Client: The target is a LysR substrate-binding domain-containing protein from an unclassified Streptomyces.

Target sequence: MVQRPVPETRVEHLFIDVNVGVVRRGHPLLDGEITPERFAAFEHVTASRRGKPRGPIDELLAERGLRRRVVTSVPTMNAALLVVAQSDLVGRSGLRLAVGQVERLNPATFAFPFDLPSLPVVQAWHPRQEKDPAHAWLRGCVREIAAALPGGAAPKPVAGPGRVPGQGLS

Starting minibinder: MSPEEKILEEAKKGKLGIIIENFDGYFINVEKFTNIIYDAVDKKYLEGVKKENAKKALKILKALQEKLDENFDDFD

Here is the predicted structure of the unmutated complex.
């Protein structure tokens, strides 16, 4: 059974993904500067198997005295992107983690109007697995797959609170 | 028994120590990485032996995901 990492856990970095906001093309959020206030004023969808009560976005909003309404939560990022494409709901995606679905649905993406940390993607294993050839083979496969992902330009991140979103450039 | 068959057996028992983690500090939803594998194969970012190895890895990671889902609790 896989458990949370312990201090002696071996860790290999695979890539860093970028958080982007996603909405359907033509969404009213894109009709002006994307500020934390305007971002929070629309309804949102989240991707969560367990439906966490709050995430980092909600903490950043709360620091500004803001709160968003999350009207639905779906189990996967792919399902959330499908909901975004067919609604006025605001979502979040990782560019590399959902590259195929973003390409298929072609939603509008935007930089968050606050500093949201990057998404480091790693693989981790117990030291007892270090020298197991079959485990090393699987780790190698994961590494090769991660390396084959296309790199891409992300929307420019917002540099600080209430500042220029990527929307302001169009 | 091939190395990939041995690994599949261990994944079905939830005994693999492979963790794919994002910013939220969740331990593993390997589902996100299996989506990446699926997309890489479908979009032909991988060919030949690398593609075949990716398909085998996908099967193993899906088996692990199913076992983890049975036993997964959220972080407190």

Consultant: The structures and binding effects discussed here, however plausible, are computed rather than measured.

Client: Binder I18, in the strand, rests against target H135 and L138, and binder loop residue L46 against target I145 and A148. Does I18->V/L46->I compromise recognition?

Consultant: Yes, predicted recognition suffers, and no reliable pose emerges. Shortening one side chain and rebranching the other may spoil the hydrophobic fit. The starting design remains the baseline.

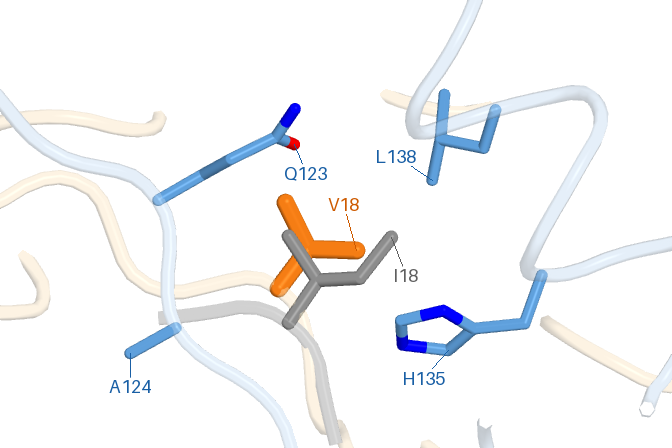
I18->V near target H135 and L138, with the old side chain gray, the new one orange and target residues blue. The close-ups each come from a single predicted structure, whose polar contacts are dashed; some don't hold up in repeat predictions, and the text doesn't count them.

Client: Binder E4, in the first helix, touches target W137. Binder I19 touches target V2 and pairs backbones with target A124. Is E4->R/I19->K worth synthesizing for tighter binding?

Consultant: No, it is predicted to bind worse, and its placement is uncertain. The added positive charge may suit these nonpolar neighbors poorly.

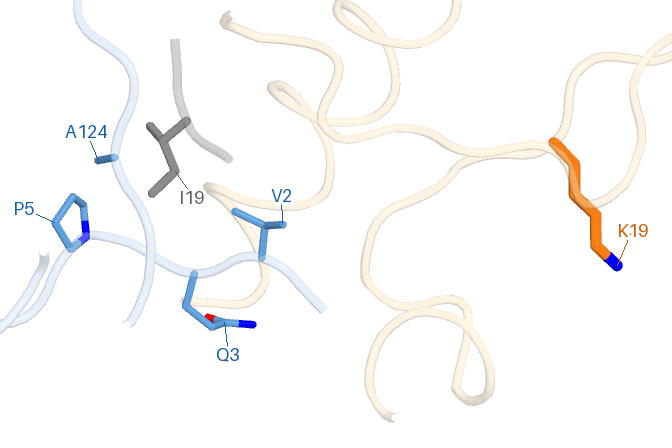
I19->K overlaid on the earlier pose, near target V2 and A124.

Client: Binder P3 meets target A134, while loop residue G14 has no lasting contact. Is P3->E/G14->A neutral?

Consultant: No, it is computed to be detrimental, with no dependable pose. Lost proline packing or a less flexible loop could be responsible.

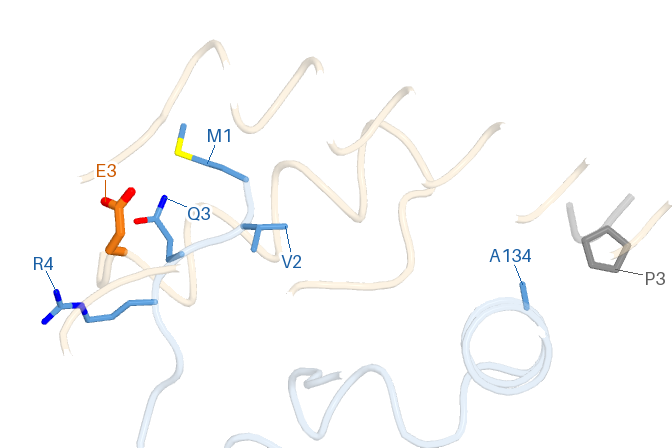
P3->E overlaid on the earlier pose, near target R4 and A134.

Client: Binder loop residue L16 touches target L138, and F33, in the second helix, covers target V142, I145 and A146. Is L16->M/F33->H likely to be harmful?

Consultant: Yes, the prediction is weaker binding and an unresolved pose. Polar histidine seems ill suited to that greasy patch, though methionine may contribute.

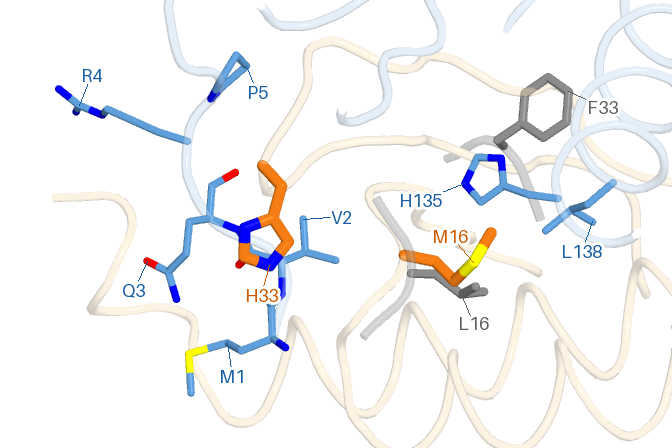
L16->M/F33->H overlaid on the earlier pose, with target H135 and L138.

Client: Binder I7, in the first helix, lies against target A134 and H135. Would I7->L lose grip?

Consultant: No, its predicted grip tightens, making this the baseline. The binder shifts, L7 meets target A134 and W137, and binder L16 gains a backbone hydrogen bond to target H135. Leucine's shape probably seats the helix better.

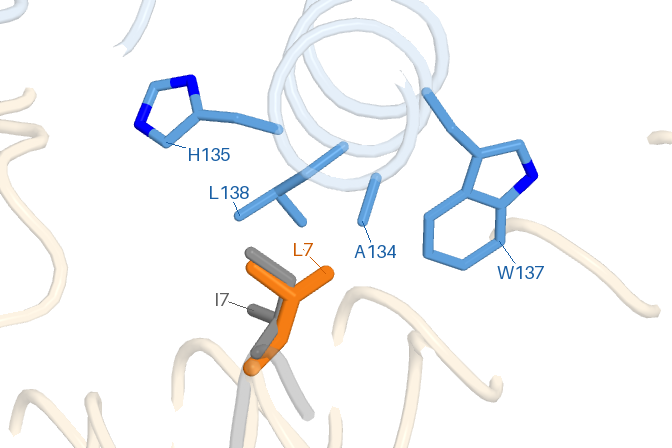
I7->L beside target A134, H135 and W137.

Client: Binder G17, just before the strand, grazes target A124, W125, H126 and H135. Binder A57, in the third helix, touches target C141. Does binding survive G17->I/A57->K intact?

Consultant: No, predicted binding weakens greatly, with no credible pose. Both replacements add bulk where space is probably scarce.

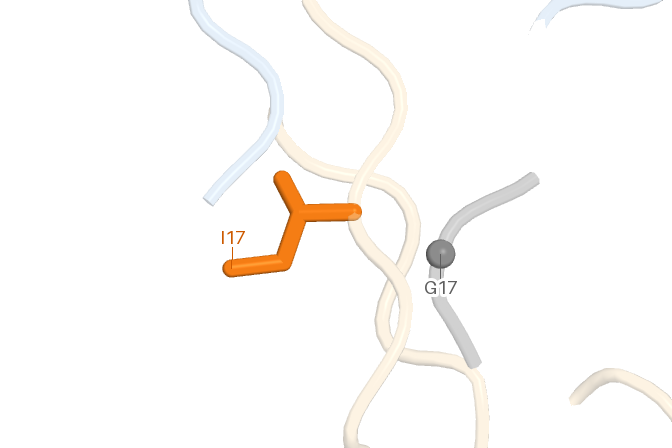
G17->I overlaid on the earlier pose, with no target residue close enough to draw.

Client: Binder loop residue F23 leans on target P120. Does F23->Y compromise recognition?

Consultant: No, modelled recognition is essentially unaffected, so the baseline stays. The pose shifts and Y23 has no stable contact, while binder K32 reaches target M77, perhaps compensating.

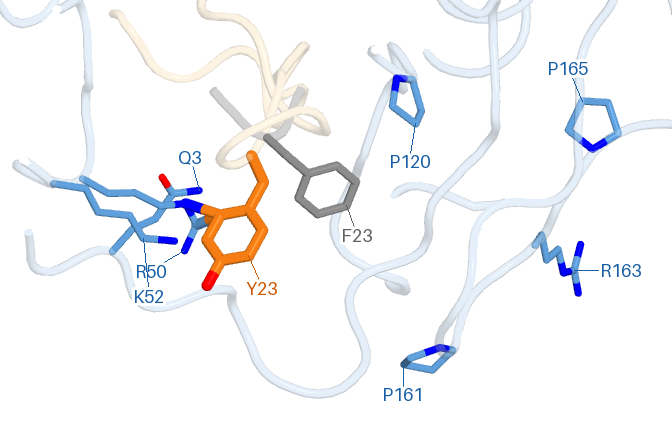
F23->Y with target K52 and P120.

Client: Binder F72, in the third helix, lies against target R49. Is F72->D worth making?

Consultant: Probably not; predicted binding looks unchanged. D72 only brushes target R50, suggesting the aromatic contact is dispensable.

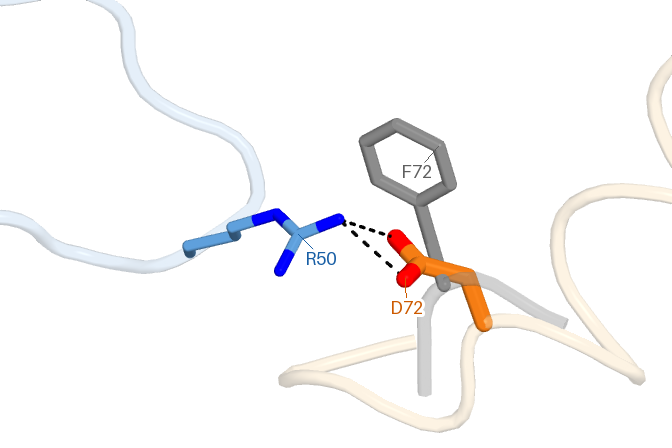
F72->D near target R50, with the old binder overlaid on the new pose.

Client: Binder F75, in the tail, has no regular contact. Is F75->W neutral?

Consultant: Yes, neutral in the predictions. The larger ring merely skims target R49 and R50, apparently finding no pocket.

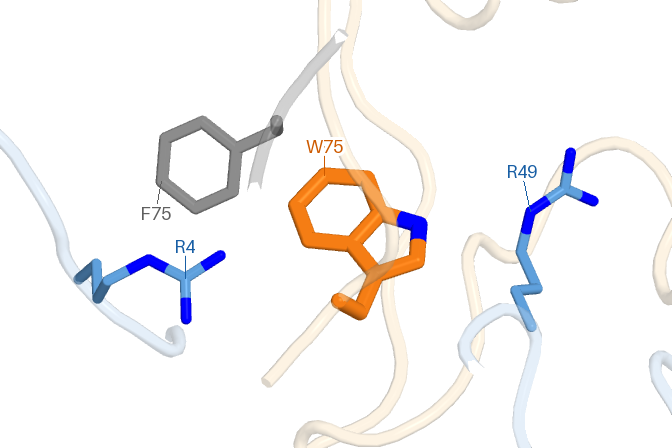
F75->W near target R4 and R49, with the old binder overlaid on the new pose.

Client: Binder loop residue Y26 also lacks a steady contact. Is Y26->F likely to hurt?

Consultant: No, it is expected to be neutral. F26 finds no partner either, so the hydroxyl seems unimportant here.

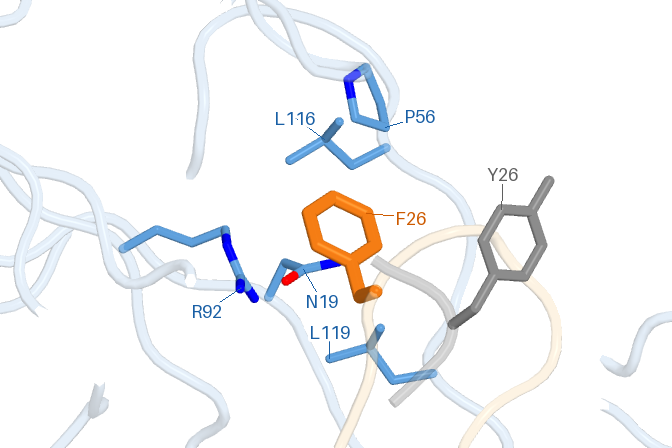
Y26->F with target R92 and L119, the old binder overlaid on the new pose.

Client: Back at binder F75, which holds nothing steadily, would F75->A loosen the grip?

Consultant: No, the computed grip stays about the same, as does the baseline. A75 grazes target R50. Salt bridges form from binder E31 to target R49 and binder K50 to target E144, without evident benefit. Position 75 seems indifferent to size.

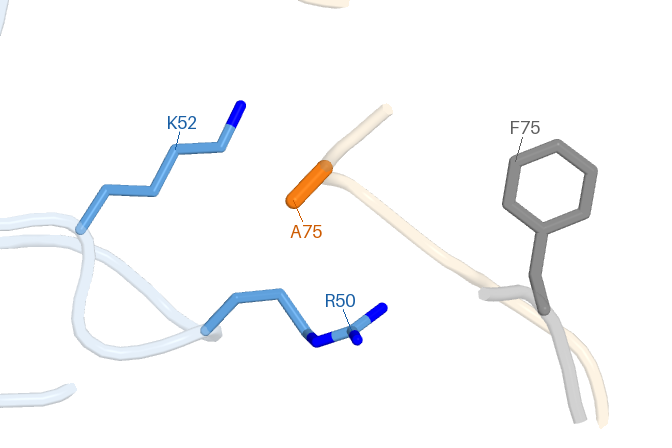
F75->A near target R50 and K52, with the old binder overlaid on the new pose.

Client: Binder L7 sits against target A134 and W137. Does binding survive L7->F?

Consultant: No, it is predicted to weaken sharply, and no trustworthy pose remains. The rigid ring is probably too large for a site that accepts isoleucine and prefers leucine.

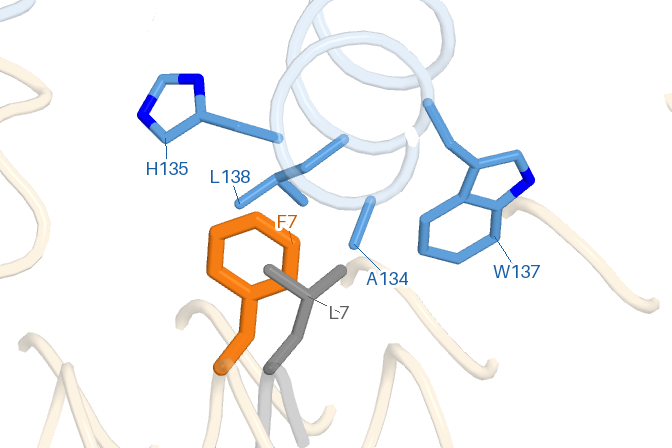
L7->F beside target A134, W137 and L138.

Client: Binder I18 now touches target H135, and K32, in the second helix, has no consistent partner. Does I18->L/K32->Q compromise recognition?

Consultant: No, predicted recognition improves, and both replacements enter the baseline. In a shifted pose, L18 contacts target H135 and L138, as does binder L7, while Q32 brushes target M77 and L97. Binder A57 leaves target C141, and binder E10 comes near the like-charged target D132. Better leucine packing may outweigh those costs, though removing lysine's charge could also help.

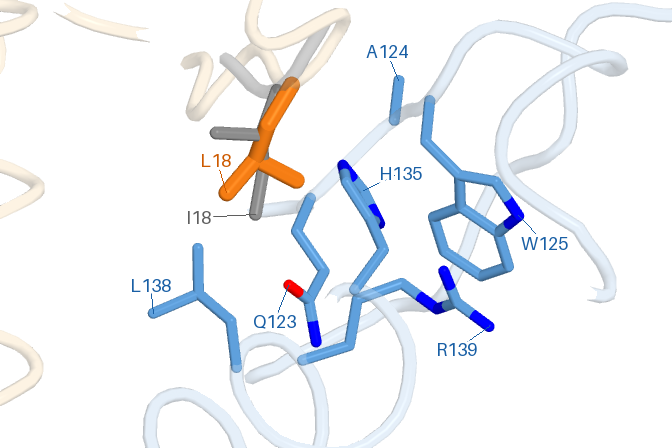
I18->L beside target H135 and L138.

Client: In the binder's second helix, I36 contacts target L97 and L149, and A40 grazes target I145. Is I36->Y/A40->S worth synthesizing?

Consultant: Probably not; computed binding is similar, so the baseline stands. The binder shifts, and Y36 meets target V99, I145 and L149, hydrogen bonding to the L149 backbone. S40 holds nothing steadily. Binder D73 gains a salt bridge to target R50, but binder L46 and K50 lose target A148 and E144. Gains and losses may cancel.

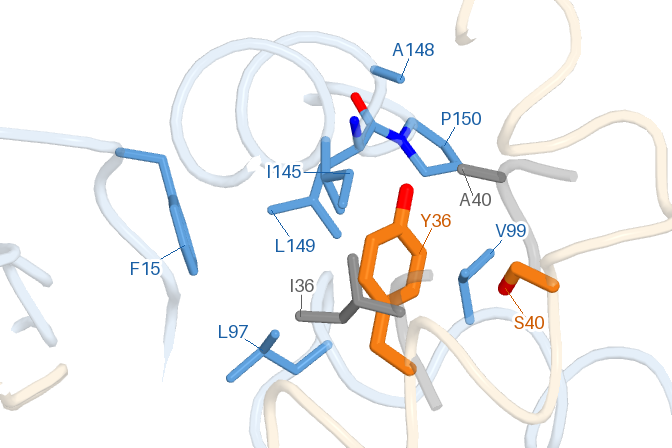
I36->Y/A40->S near target V99, I145 and L149.

Client: Binder K6, in the first helix, forms a salt bridge with target D132. Binder loop residue K15 has a backbone hydrogen bond with target R128. Is K6->N/K15->Q neutral?

Consultant: Yes, it is predicted to be neutral. Both interactions go, with Q15 only skimming target R128 and Q129. Binder E10 also moves away from target D132, and that reduced repulsion may offset the losses.

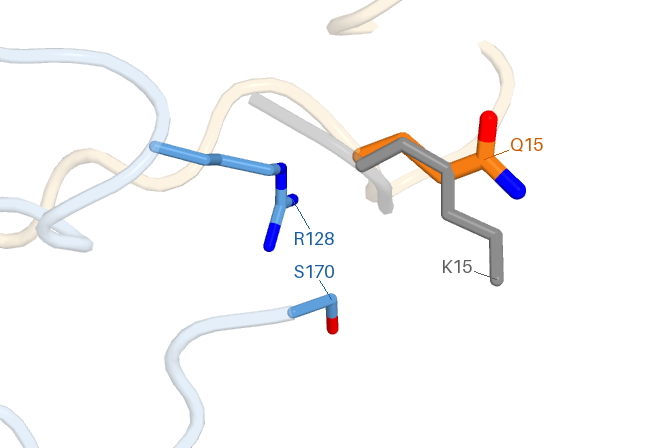
K15->Q near target R128.

Client: Binder I19 pairs backbones with target A124, and binder F23 touches target P120. Is I19->P/F23->L likely to be harmful?

Consultant: Yes, severely so in the predictions. The pose shifts and both positions lose contact, despite binder D76 gaining a salt bridge to target R92. Proline lacks the amide hydrogen used in strand pairing, making it the likelier cause, especially as F23->Y loses the P120 contact harmlessly.

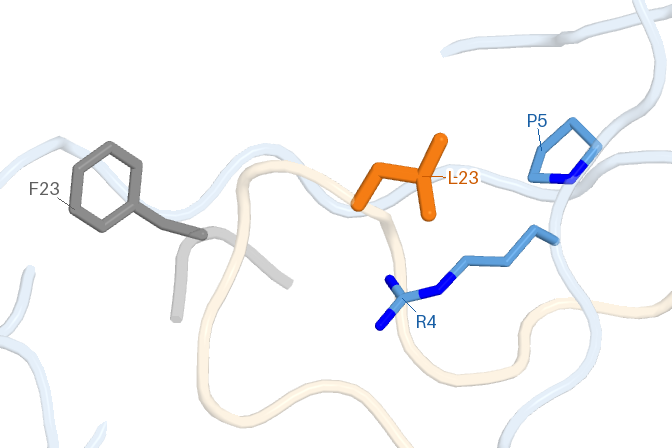
F23->L near target R4 and P5, with the old binder overlaid on the new pose.

Client: Binder E21 pairs backbones with target V122. Binder D39, in the second helix, hydrogen bonds to the target G100 backbone and forms a salt bridge with target R104. Would E21->D/D39->Y lose grip?

Consultant: No, its modelled grip tightens, so it becomes the baseline. D21 keeps the pairing, while Y39 trades the polar links for packing against target V99 and G100. Binder N29 and Q32 settle against target L97, and binder F33 against target A146. Broader nonpolar contact plausibly explains the gain, though neither replacement is assessed alone.

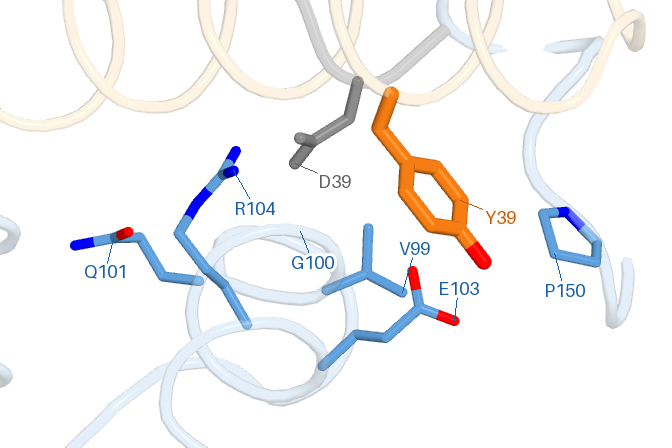
D39->Y near target V99, G100 and R104.

Client: Binder G17 now pairs backbones with target H126. Does binding survive G17->P intact?

Consultant: No, predicted binding weakens. P17 makes a backbone hydrogen bond to target H135, but the H126 pairing disappears, as do links from binder K6, L7 and L16 to target D132, H135 and Q129, respectively. Together with the G17->I variant, this suggests the position needs glycine's small size or flexibility.

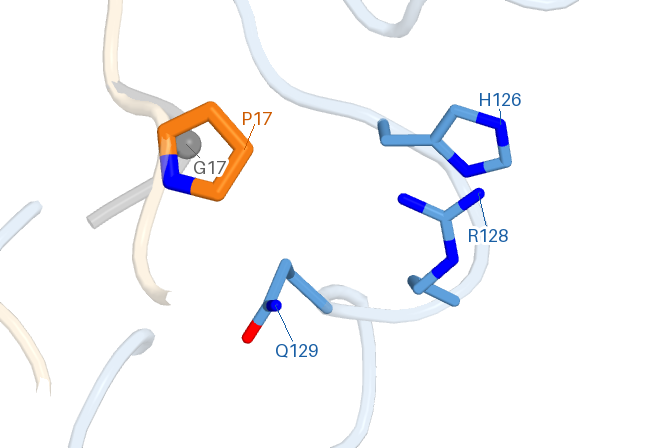
G17->P near target H126, R128 and Q129.

Client: Which design is best overall?

Consultant: The one carrying I7->L/I18->L/E21->D/K32->Q/D39->Y. It is predicted to bind far better than the start, with a confidently modelled interface.

Final sequence: MSPEEKLLEEAKKGKLGLIIDNFDGYFINVEQFTNIIYYAVDKKYLEGVKKENAKKALKILKALQEKLDENFDDFD

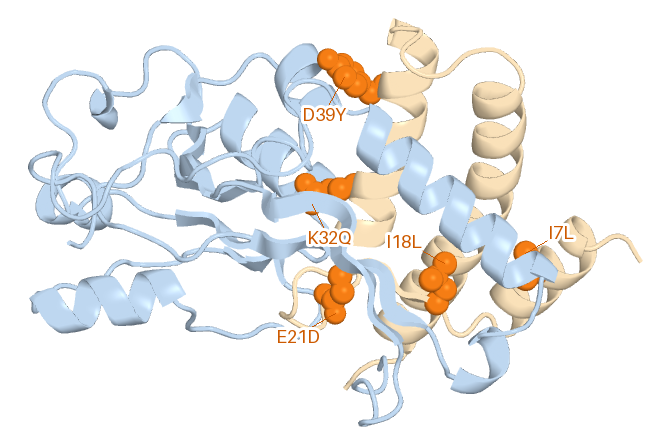
The final complex, with the target pale blue, the binder pale orange and side chains differing from the start as orange spheres.

Client: What does this target want from a binder?

Consultant: The predictions favor backbone pairing from binder G17, I19 and D21 to target H126, A124 and V122, alongside hydrophobic packing on the target helix running from A134 to A148. Leucine is preferred at binder position 7, against target A134, H135, W137 and L138. With less certainty, because they come from paired replacements, the predictions favor leucine at binder 18, phenylalanine at 33 over target V142, I145 and A146, neutral glutamine at 32 by target M77 and L97, and tyrosine at 39 on target V99 and G100.

They argue against phenylalanine at binder 7 and proline at 17, and probably against proline at 19, bulk at 17 or 57, and polar side chains at 19 or 33. Binder positions 26, 72 and 75 appear tolerant, and extra salt bridges at the edges bring no dependable gain in predicted binding.